# Antibody Fv mutations at an acidic site on a DUF1508 protein

The site on this DUF1508 domain-containing protein from a Caldilineaceae bacterium mixes numerous carboxylates with exposed hydrophobic side chains, mostly on loops. A binder has to cover the nonpolar patches while compensating the charged groups that it strips of water.

Target sequence: MASRFISTFVAENGDSWRFEYDHDTGQGIVTGSDIDADERYKVIEGVANDLVMDSEEKRWLLAAWEEATGRRSEFHDEISA

Starting Fv: VH: DVQLVESGGGLVQPGGSRKLSCAASGFTFGSQSMHWVRQAPEMGLEWVAYIRKSGSKKYYGDTVKGRFTISRDNPKNTLFLQMTSLRSEDTAMYYCARRFLSLSKGNRPDNYWGQGTSVTVSS VL: NIMLTQSPSSLAVSAGERVTMSCKSTQSDLLPLLLYHNVAWYQQKPGQSPKLLIYWQTNRASGVPDRFTGSGSGTDFTLTINSVQPEDLAVYYCHQRSKPYTFGGGTKLEIK

Computed backbone of the complex, before any changes:
Amino acid sequence: MASRFISTFVAENGDSWRFEYDHDTGQGIVTGSDIDADERYKVIEGVANDLVMDSEEKRWLLAAWEEATGRRSEFHDEISA
Amino acid sequence: DVQLVESGGGLVQPGGSRKLSCAASGFTFGSQSMHWVRQAPEMGLEWVAYIRKSGSKKYYGDTVKGRFTISRDNPKNTLFLQMTSLRSEDTAMYYCARRFLSLSKGNRPDNYWGQGTSVTVSS
Amino acid sequence: NIMLTQSPSSLAVSAGERVTMSCKSTQSDLLPLLLYHNVAWYQQKPGQSPKLLIYWQTNRASGVPDRFTGSGSGTDFTLTINSVQPEDLAVYYCHQRSKPYTFGGGTKLEIK
């Protein structure tokens, strides 16, 4: 329980997003209200490569991943504005 | 018994328009993102468009951006591709496809493509 | 944009032979994704729709025989068929699932 980080976000268009990071496995997963039901997308370095996201959503996800891990993503400068 | 059936292809003059349909059955269509992919006779596969399950976000390949519009009617289990300003290089077999690779359920992505509908753009 | 270059463009072999075909990506800007590098292989037999063969570089899709093996590192990916069967006559496409979704030009496999 203490090993899991959770962050949620509501985009400008009303889509809701959830990021979970499991410290025991090092696995980050993102889900969203407007992507496939039961779909869980792997997050690596704050990026969900299999998922199309806009810049608002990408910035939230990267920030959430950096908060969960305490690390700076390799994609930080490209995504954070 | 997942089934995707494309229709609406045919012969079109350059500069013309055509709307393709993809009828879906055997799954909960409104809970799935969808794609269009095309294959020209002398070319490989080319991704054309993607749409989120609600239809709120849409994405296009560079060669069709601004000319093609993907849309969906979830109550009728139907996916659409509205094509305008057609060119000879748009001549292809057009497939609808349900989701590509995902991490869903951890390990076994499904591969569902329709049989395709042919569009020929010729004078 | 990511471009995928497949080689050879075609080859012909006898049944039972081992075949290897290559797919090279022009961009590796998504290096952290190399742990689960999102490369897939599709098989398209004559007159048929494409069929998913390999996902995440090495995983066989449902119903795919053991003779099909995917591998890769960095920007170089390979598909190997350990003992080609007559029914393996097809064009094989690699596919990168990052944005934009991109397919390679294909490798046509013929059986002598």

HC and LC denote the binder's heavy and light chains, and numbering is sequential along each chain. All structures and effects on binding described here come from computation, not experiment.

In the starting model, CDR-H2 meets target D34, I35, V52, D54 and E57, and CDR-H3 lies against target E39, R40 and K42. The light chain reaches target I44, D50 and F75. Each trial is compared with the parent, the best design so far.

## Trial 1: HC S54->K + HC R99->H

HC S54 in CDR-H2 hydrogen-bonds to target D34 through both backbone and side chain, while HC R99 in CDR-H3 grazes target D36 and E39. The pair is predicted to be affinity-reducing and is dropped.

The variant has no reliable modelled pose. Lysine may disrupt the serine's short-range bonding, and histidine gives up most of the positive charge near two acids.

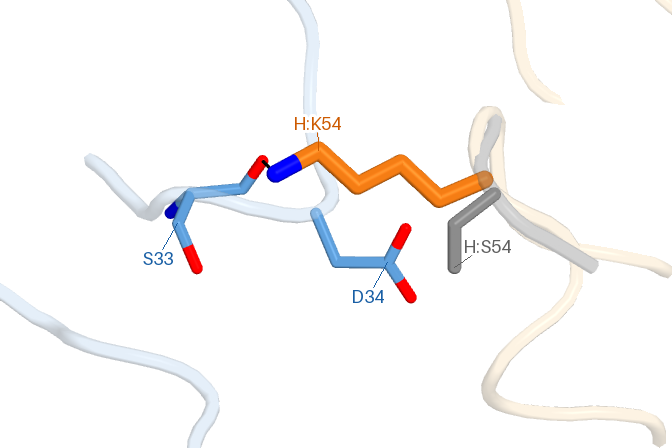
HC S54->K beside target S33 and D34, with the old side chain gray, the new one orange and target residues blue. Each close-up shows one of several predicted models, with close polar atoms joined by dashes; the description keeps to bonds found in a majority of the models.

## Trial 2: HC K57->H + LC D29->F

HC K57 in CDR-H2 forms salt bridges with target D54 and E57, and LC D29 in CDR-L1 brushes target F75. With these mutations, the binder is expected to grip the target worse, so the parent stays.

The complex cannot be placed with confidence. A shorter, mostly neutral histidine probably cannot sustain the salt bridges, although the phenylalanine may also contribute.

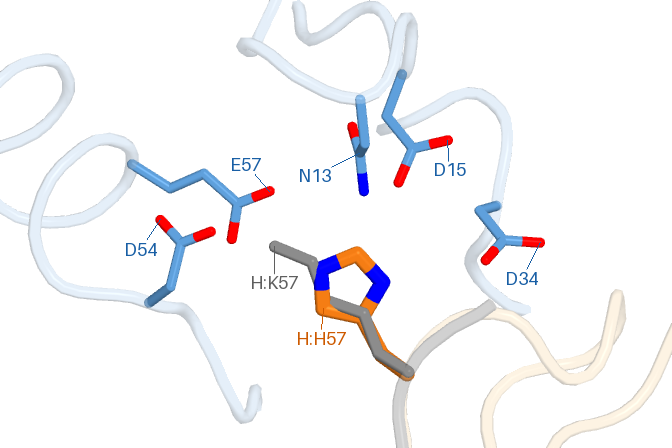
HC K57->H with target N13, D15, D34, D54 and E57.

## Trial 3: HC S54->K + LC R97->Y

HC S54 hydrogen-bonds to target D34, and LC R97 in CDR-L3 rests against target D50 in a salt bridge. The variant likely ranks below the parent in predicted binding and is set aside.

No dependable pose emerges. Both variants carrying HC K54 fare worse, which casts suspicion on that mutation without isolating it.

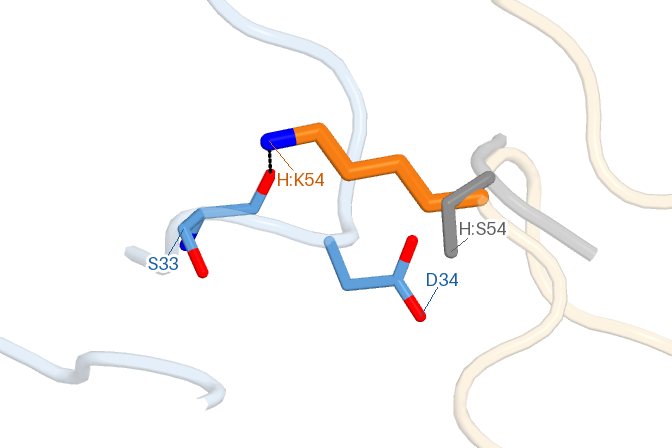
HC S54->K with target S33 and D34.

## Trial 4: HC R99->D + LC P32->A

HC R99 lightly contacts target D36 and E39, whereas LC P32 in CDR-L1 has no persistent target contact. Adding these mutations is predicted to make binding weaker, and neither is kept.

The binding geometry is again uncertain. Aspartate would plausibly be repelled by the nearby acids, and removing proline may loosen CDR-L1.

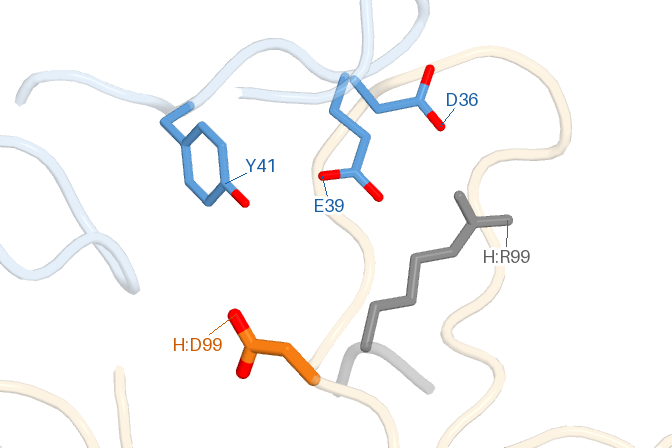
HC R99->D with target D36, E39 and Y41.

## Trial 5: HC Q32->K + HC S104->D

HC Q32 in CDR-H1 just reaches target D36, and HC S104 in CDR-H3 skims target D38 and E39. The computed effect is affinity-enhancing, and the variant becomes the parent.

HC K32 now sits against target D36, while HC D104 lightly touches target R40. Each new charge faces an opposite one, so better electrostatic matching is a likely cause, though the two contributions cannot be separated.

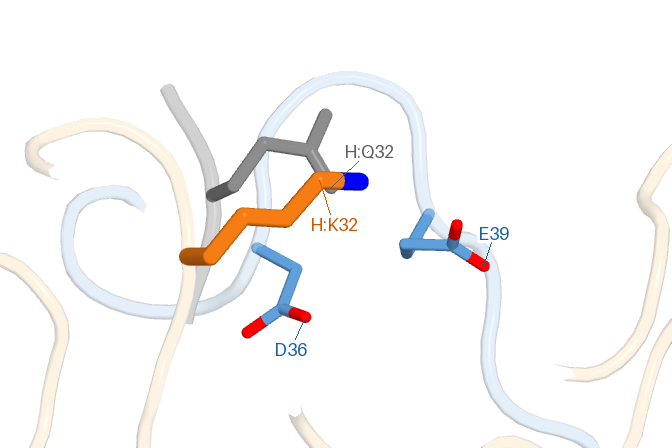
HC Q32->K with target D36 and E39.

## Trial 6: HC S102->D + HC D104->E

In this parent, HC S102 in CDR-H3 has no lasting target contact, and HC D104 grazes target R40. With both mutations, the modelled binder grips the target about the same, and the parent is retained.

HC D102 brushes target R40, and the longer HC E104 lies against target K42. Neither forms a salt bridge, which may explain why the added charge brings no clear benefit.

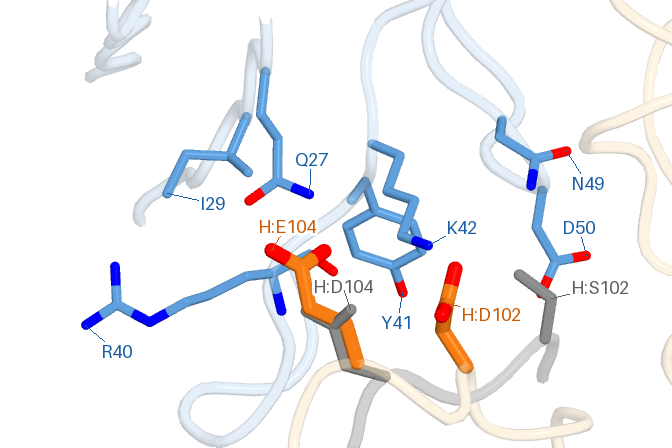
HC S102->D + HC D104->E with target Q27, I29, R40, Y41, K42, N49 and D50.

## Trial 7: HC Y59->F + LC L31->Y

HC Y59 in CDR-H2 covers target V52, M53 and D54, and hydrogen-bonds to target E57 and the D54 backbone. LC L31 in CDR-L1 makes no stable contact. The variant is predicted to rank far above the parent and replaces it.

HC F59 covers the same residues without the hydrogen bonds. LC Y31 rests on target F75 and E78 and hydrogen-bonds to the latter, while HC L101 gains contact with target D50. The new aromatic contact is a plausible source of the gain, but neither mutation is tested alone.

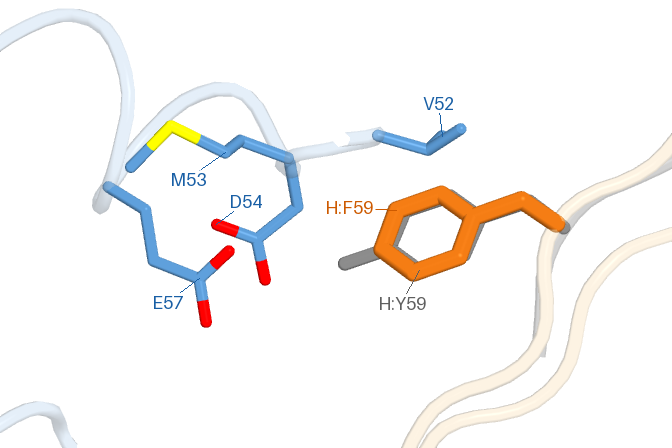
HC Y59->F with target V52, M53, D54 and E57.

## Trial 8: HC S33->H + HC K53->E

HC S33 in CDR-H1 hydrogen-bonds to target D36. HC K53 in CDR-H2 lies along target D34 and I35 and bonds to their backbone. Adding this pair is expected to make binding far weaker, so it is discarded.

HC H33 trades its bonds for contact with target Y41, and HC E53 puts a carboxylate close to target D34. Contacts of HC R52 with target D34 and LC L33 with target I44 disappear, although LC W56 reaches target K42. Repulsion and lost hydrogen bonds could both be responsible.

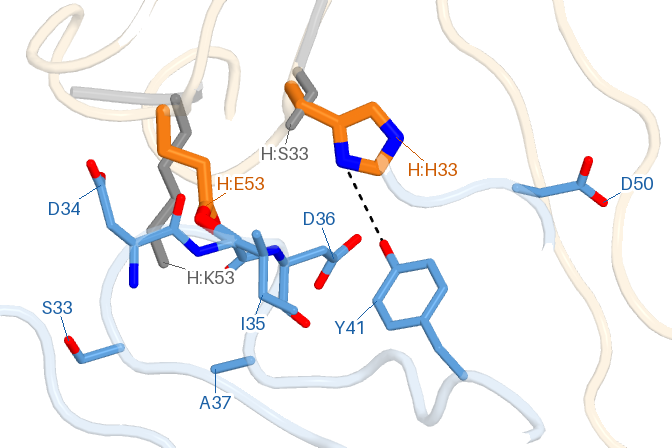
HC S33->H + HC K53->E with target S33, D34, I35, D36, A37, Y41 and D50.

## Trial 9: LC L30->A + LC L33->F

In CDR-L1, LC L30 skims target E74 and F75, and LC L33 leans on target I44. The pair is predicted to be affinity-neutral and is not carried forward.

Both replacements keep those contacts, suggesting that side-chain size matters little here. A new salt bridge from HC K32 to target D38 and contact between LC W56 and target K42 yield no evident net gain.

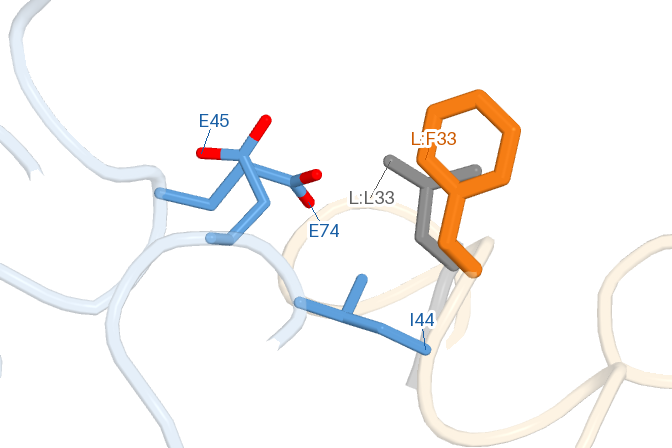
LC L33->F with target I44, E45 and E74.

## Trial 10: HC R99->K + LC L30->V

HC R99 forms a salt bridge with target E39 in this parent, and LC L30 lies at the fringe of target E74 and F75. The mutated binder is expected to grip about as well as the parent, which stays.

HC K99 only grazes target E39, and LC V30 brushes target F75 and E78. Set beside the histidine and aspartate variants, this suggests that positive charge at HC 99 matters more than that particular salt bridge.

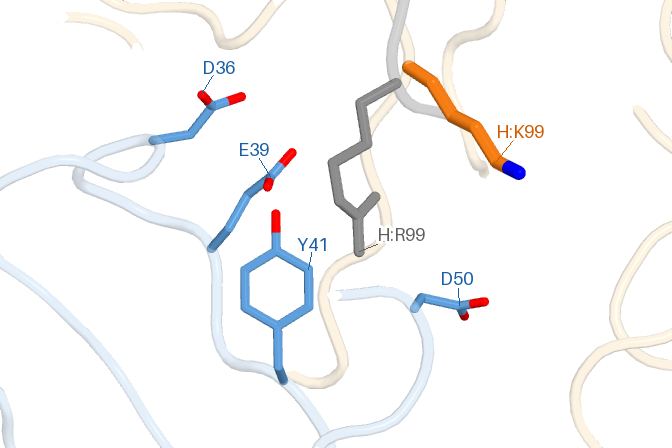
HC R99->K with target D36, E39, Y41 and D50.

## Trial 11: HC F59->A + LC Y31->F

HC F59 covers target V52, M53 and D54, while LC Y31 contacts target F75 and hydrogen-bonds to target E78. The variant likely ranks far below the parent in modelled binding and is rejected.

No trustworthy pose is obtained. Alanine removes an entire ring and phenylalanine only a hydroxyl, so lost packing at HC 59 seems the likelier cause, though both may count.

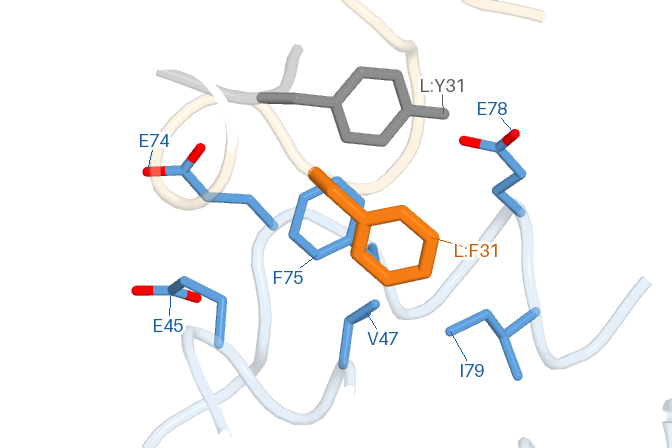
LC Y31->F, overlaid on the parent's pose, with target E45, V47, E74, F75, E78 and I79.

## Trial 12: HC L103->F + LC L30->A

HC L103 in CDR-H3 nestles among target I29, R40, Y41 and K42, and LC L30 lightly touches target E74 and F75. Adding these mutations should leave predicted binding essentially unchanged, and the parent stands.

HC F103 retains only target R40, LC A30 keeps its marginal contacts, and LC W56 gains target K42. That gain may offset the lost packing, or the leucine's contacts may contribute little.

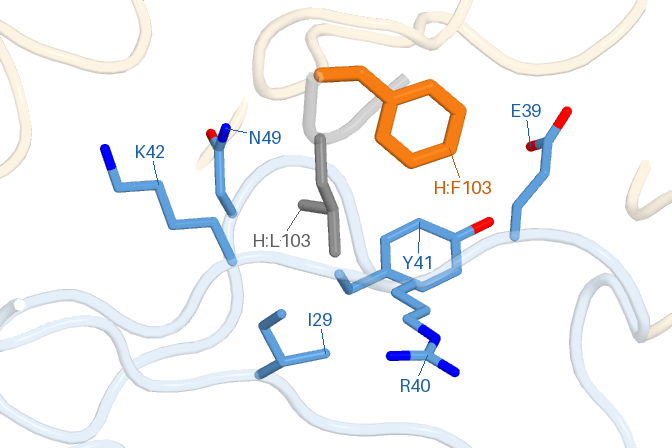
HC L103->F with target I29, E39, R40, Y41, K42 and N49.

## Trial 13: HC K53->H + LC R97->K

HC K53 lies along target D34 and I35, bonding to their backbone, and LC R97 forms a salt bridge with target D50. The computed effect is strongly affinity-reducing, and the pair is dropped.

HC H53 hydrogen-bonds to target D34 and the target S33 backbone, but loses the backbone-to-backbone bond with D34. LC K97 touches target D50 without a salt bridge. Both variants replacing HC K53 do much worse, consistent with a need for its charge or backbone geometry, although each carries a second mutation.

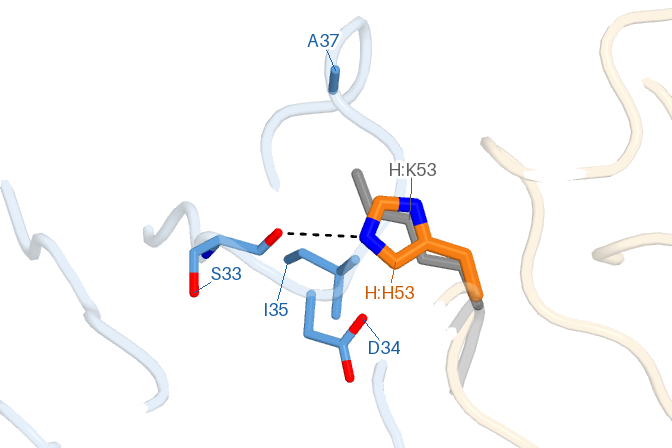
HC K53->H with target S33, D34, I35 and A37.

## Trial 14: HC R52->T + LC L30->F

HC R52 in CDR-H2 contacts target W17, D34 and I35, bonds to the target V52 backbone and pairs with target E57. LC L30 grazes target E74 and F75. With these mutations, the binder is predicted to grip far worse, so the parent remains.

The pose shifts, leaving HC T52 with just a hydrogen bond to target D34, while LC F30 skims target N49 and F75. HC K53 loses its backbone bond to target D34, HC K57 swaps target D54 for D15, and LC L34 gains target I44 and N49. Threonine is probably too short to span the surfaces that arginine connects.

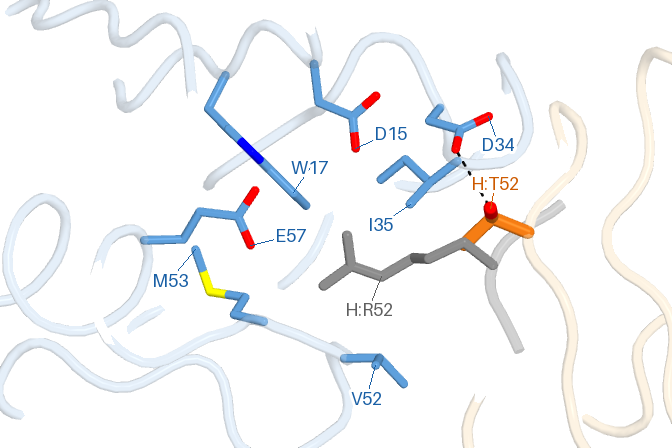
HC R52->T with target D15, W17, D34, I35, V52, M53 and E57.

## Trial 15: LC H37->K + LC R97->Y

LC H37 in CDR-L1 rests on target I44, and LC R97 pairs with target D50. The variant is expected to rank far above the parent as a binder and is adopted.

The pose shifts. LC K37 has no persistent contact, while LC Y97 lies against target D50 with a backbone-to-backbone hydrogen bond. HC K32 gains salt bridges to target D36 and E39, and HC F100 meets target Y41. HC S33 loses its bonds to target D36, and HC R52 leaves target I35.

The benefit may come from this broader reseating. The salt bridge at LC 97 appears dispensable, which points further toward the heavy-chain mutations in trials 3 and 13.

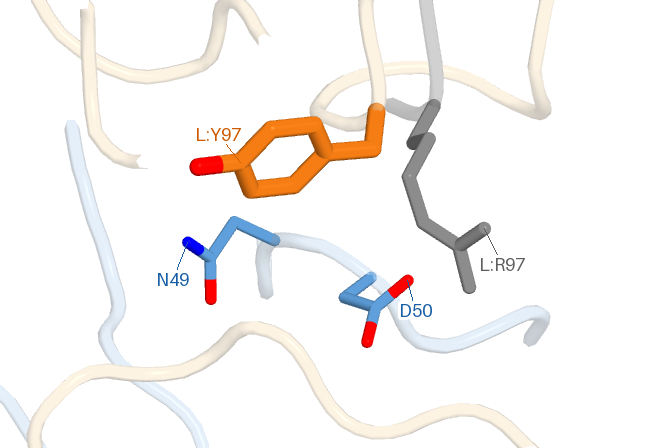
LC R97->Y with target N49 and D50.

## The resulting design

The best design comes from trial 15 and carries HC Q32->K + HC Y59->F + HC S104->D + LC L31->Y + LC H37->K + LC R97->Y. Its interface is modelled with confidence, and its predicted binding is far better than that of the starting Fv.

Final Fv: VH: DVQLVESGGGLVQPGGSRKLSCAASGFTFGSKSMHWVRQAPEMGLEWVAYIRKSGSKKFYGDTVKGRFTISRDNPKNTLFLQMTSLRSEDTAMYYCARRFLSLDKGNRPDNYWGQGTSVTVSS VL: NIMLTQSPSSLAVSAGERVTMSCKSTQSDLYPLLLYKNVAWYQQKPGQSPKLLIYWQTNRASGVPDRFTGSGSGTDFTLTINSVQPEDLAVYYCHQYSKPYTFGGGTKLEIK

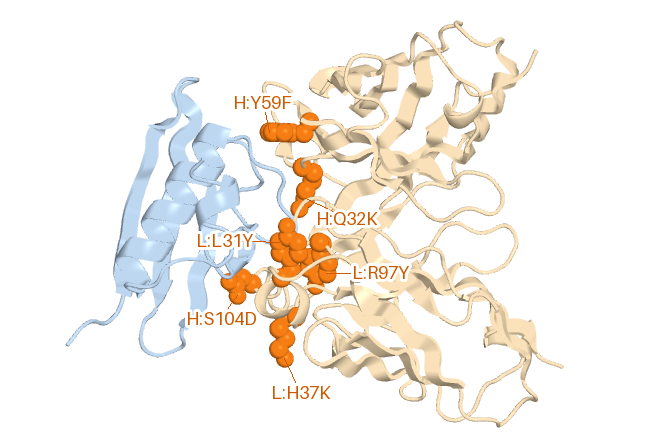
The whole final complex, with the target pale blue, the binder pale orange and side chains that differ from the start as orange spheres.

## What this target wants from a binder

The predictions favor positive charges and hydrogen-bond donors facing the target's acids. HC R52 and K57 engage target E57, with K57 also reaching target D54, while HC K53, S54 and S56 hold target D34. HC K32 pairs with target D36 and E39, and HC R99, where lysine also appears acceptable, ends up paired with target D50. An acid is accommodated at HC 104, beside target R40.

They also favor aromatic rings at HC 59 over target V52 and M53, at LC 31 against target F75, and at LC 97 on target D50, the last in combination with LC K37. LC 30, LC 33 and HC 103 appear to tolerate changes in hydrophobic size.

Because mutations come in pairs, the liabilities are inferred. The predictions argue against acids or histidine at HC 53 and 99, histidine at HC 57, lysine at HC 54, and short side chains at HC 52 and 59.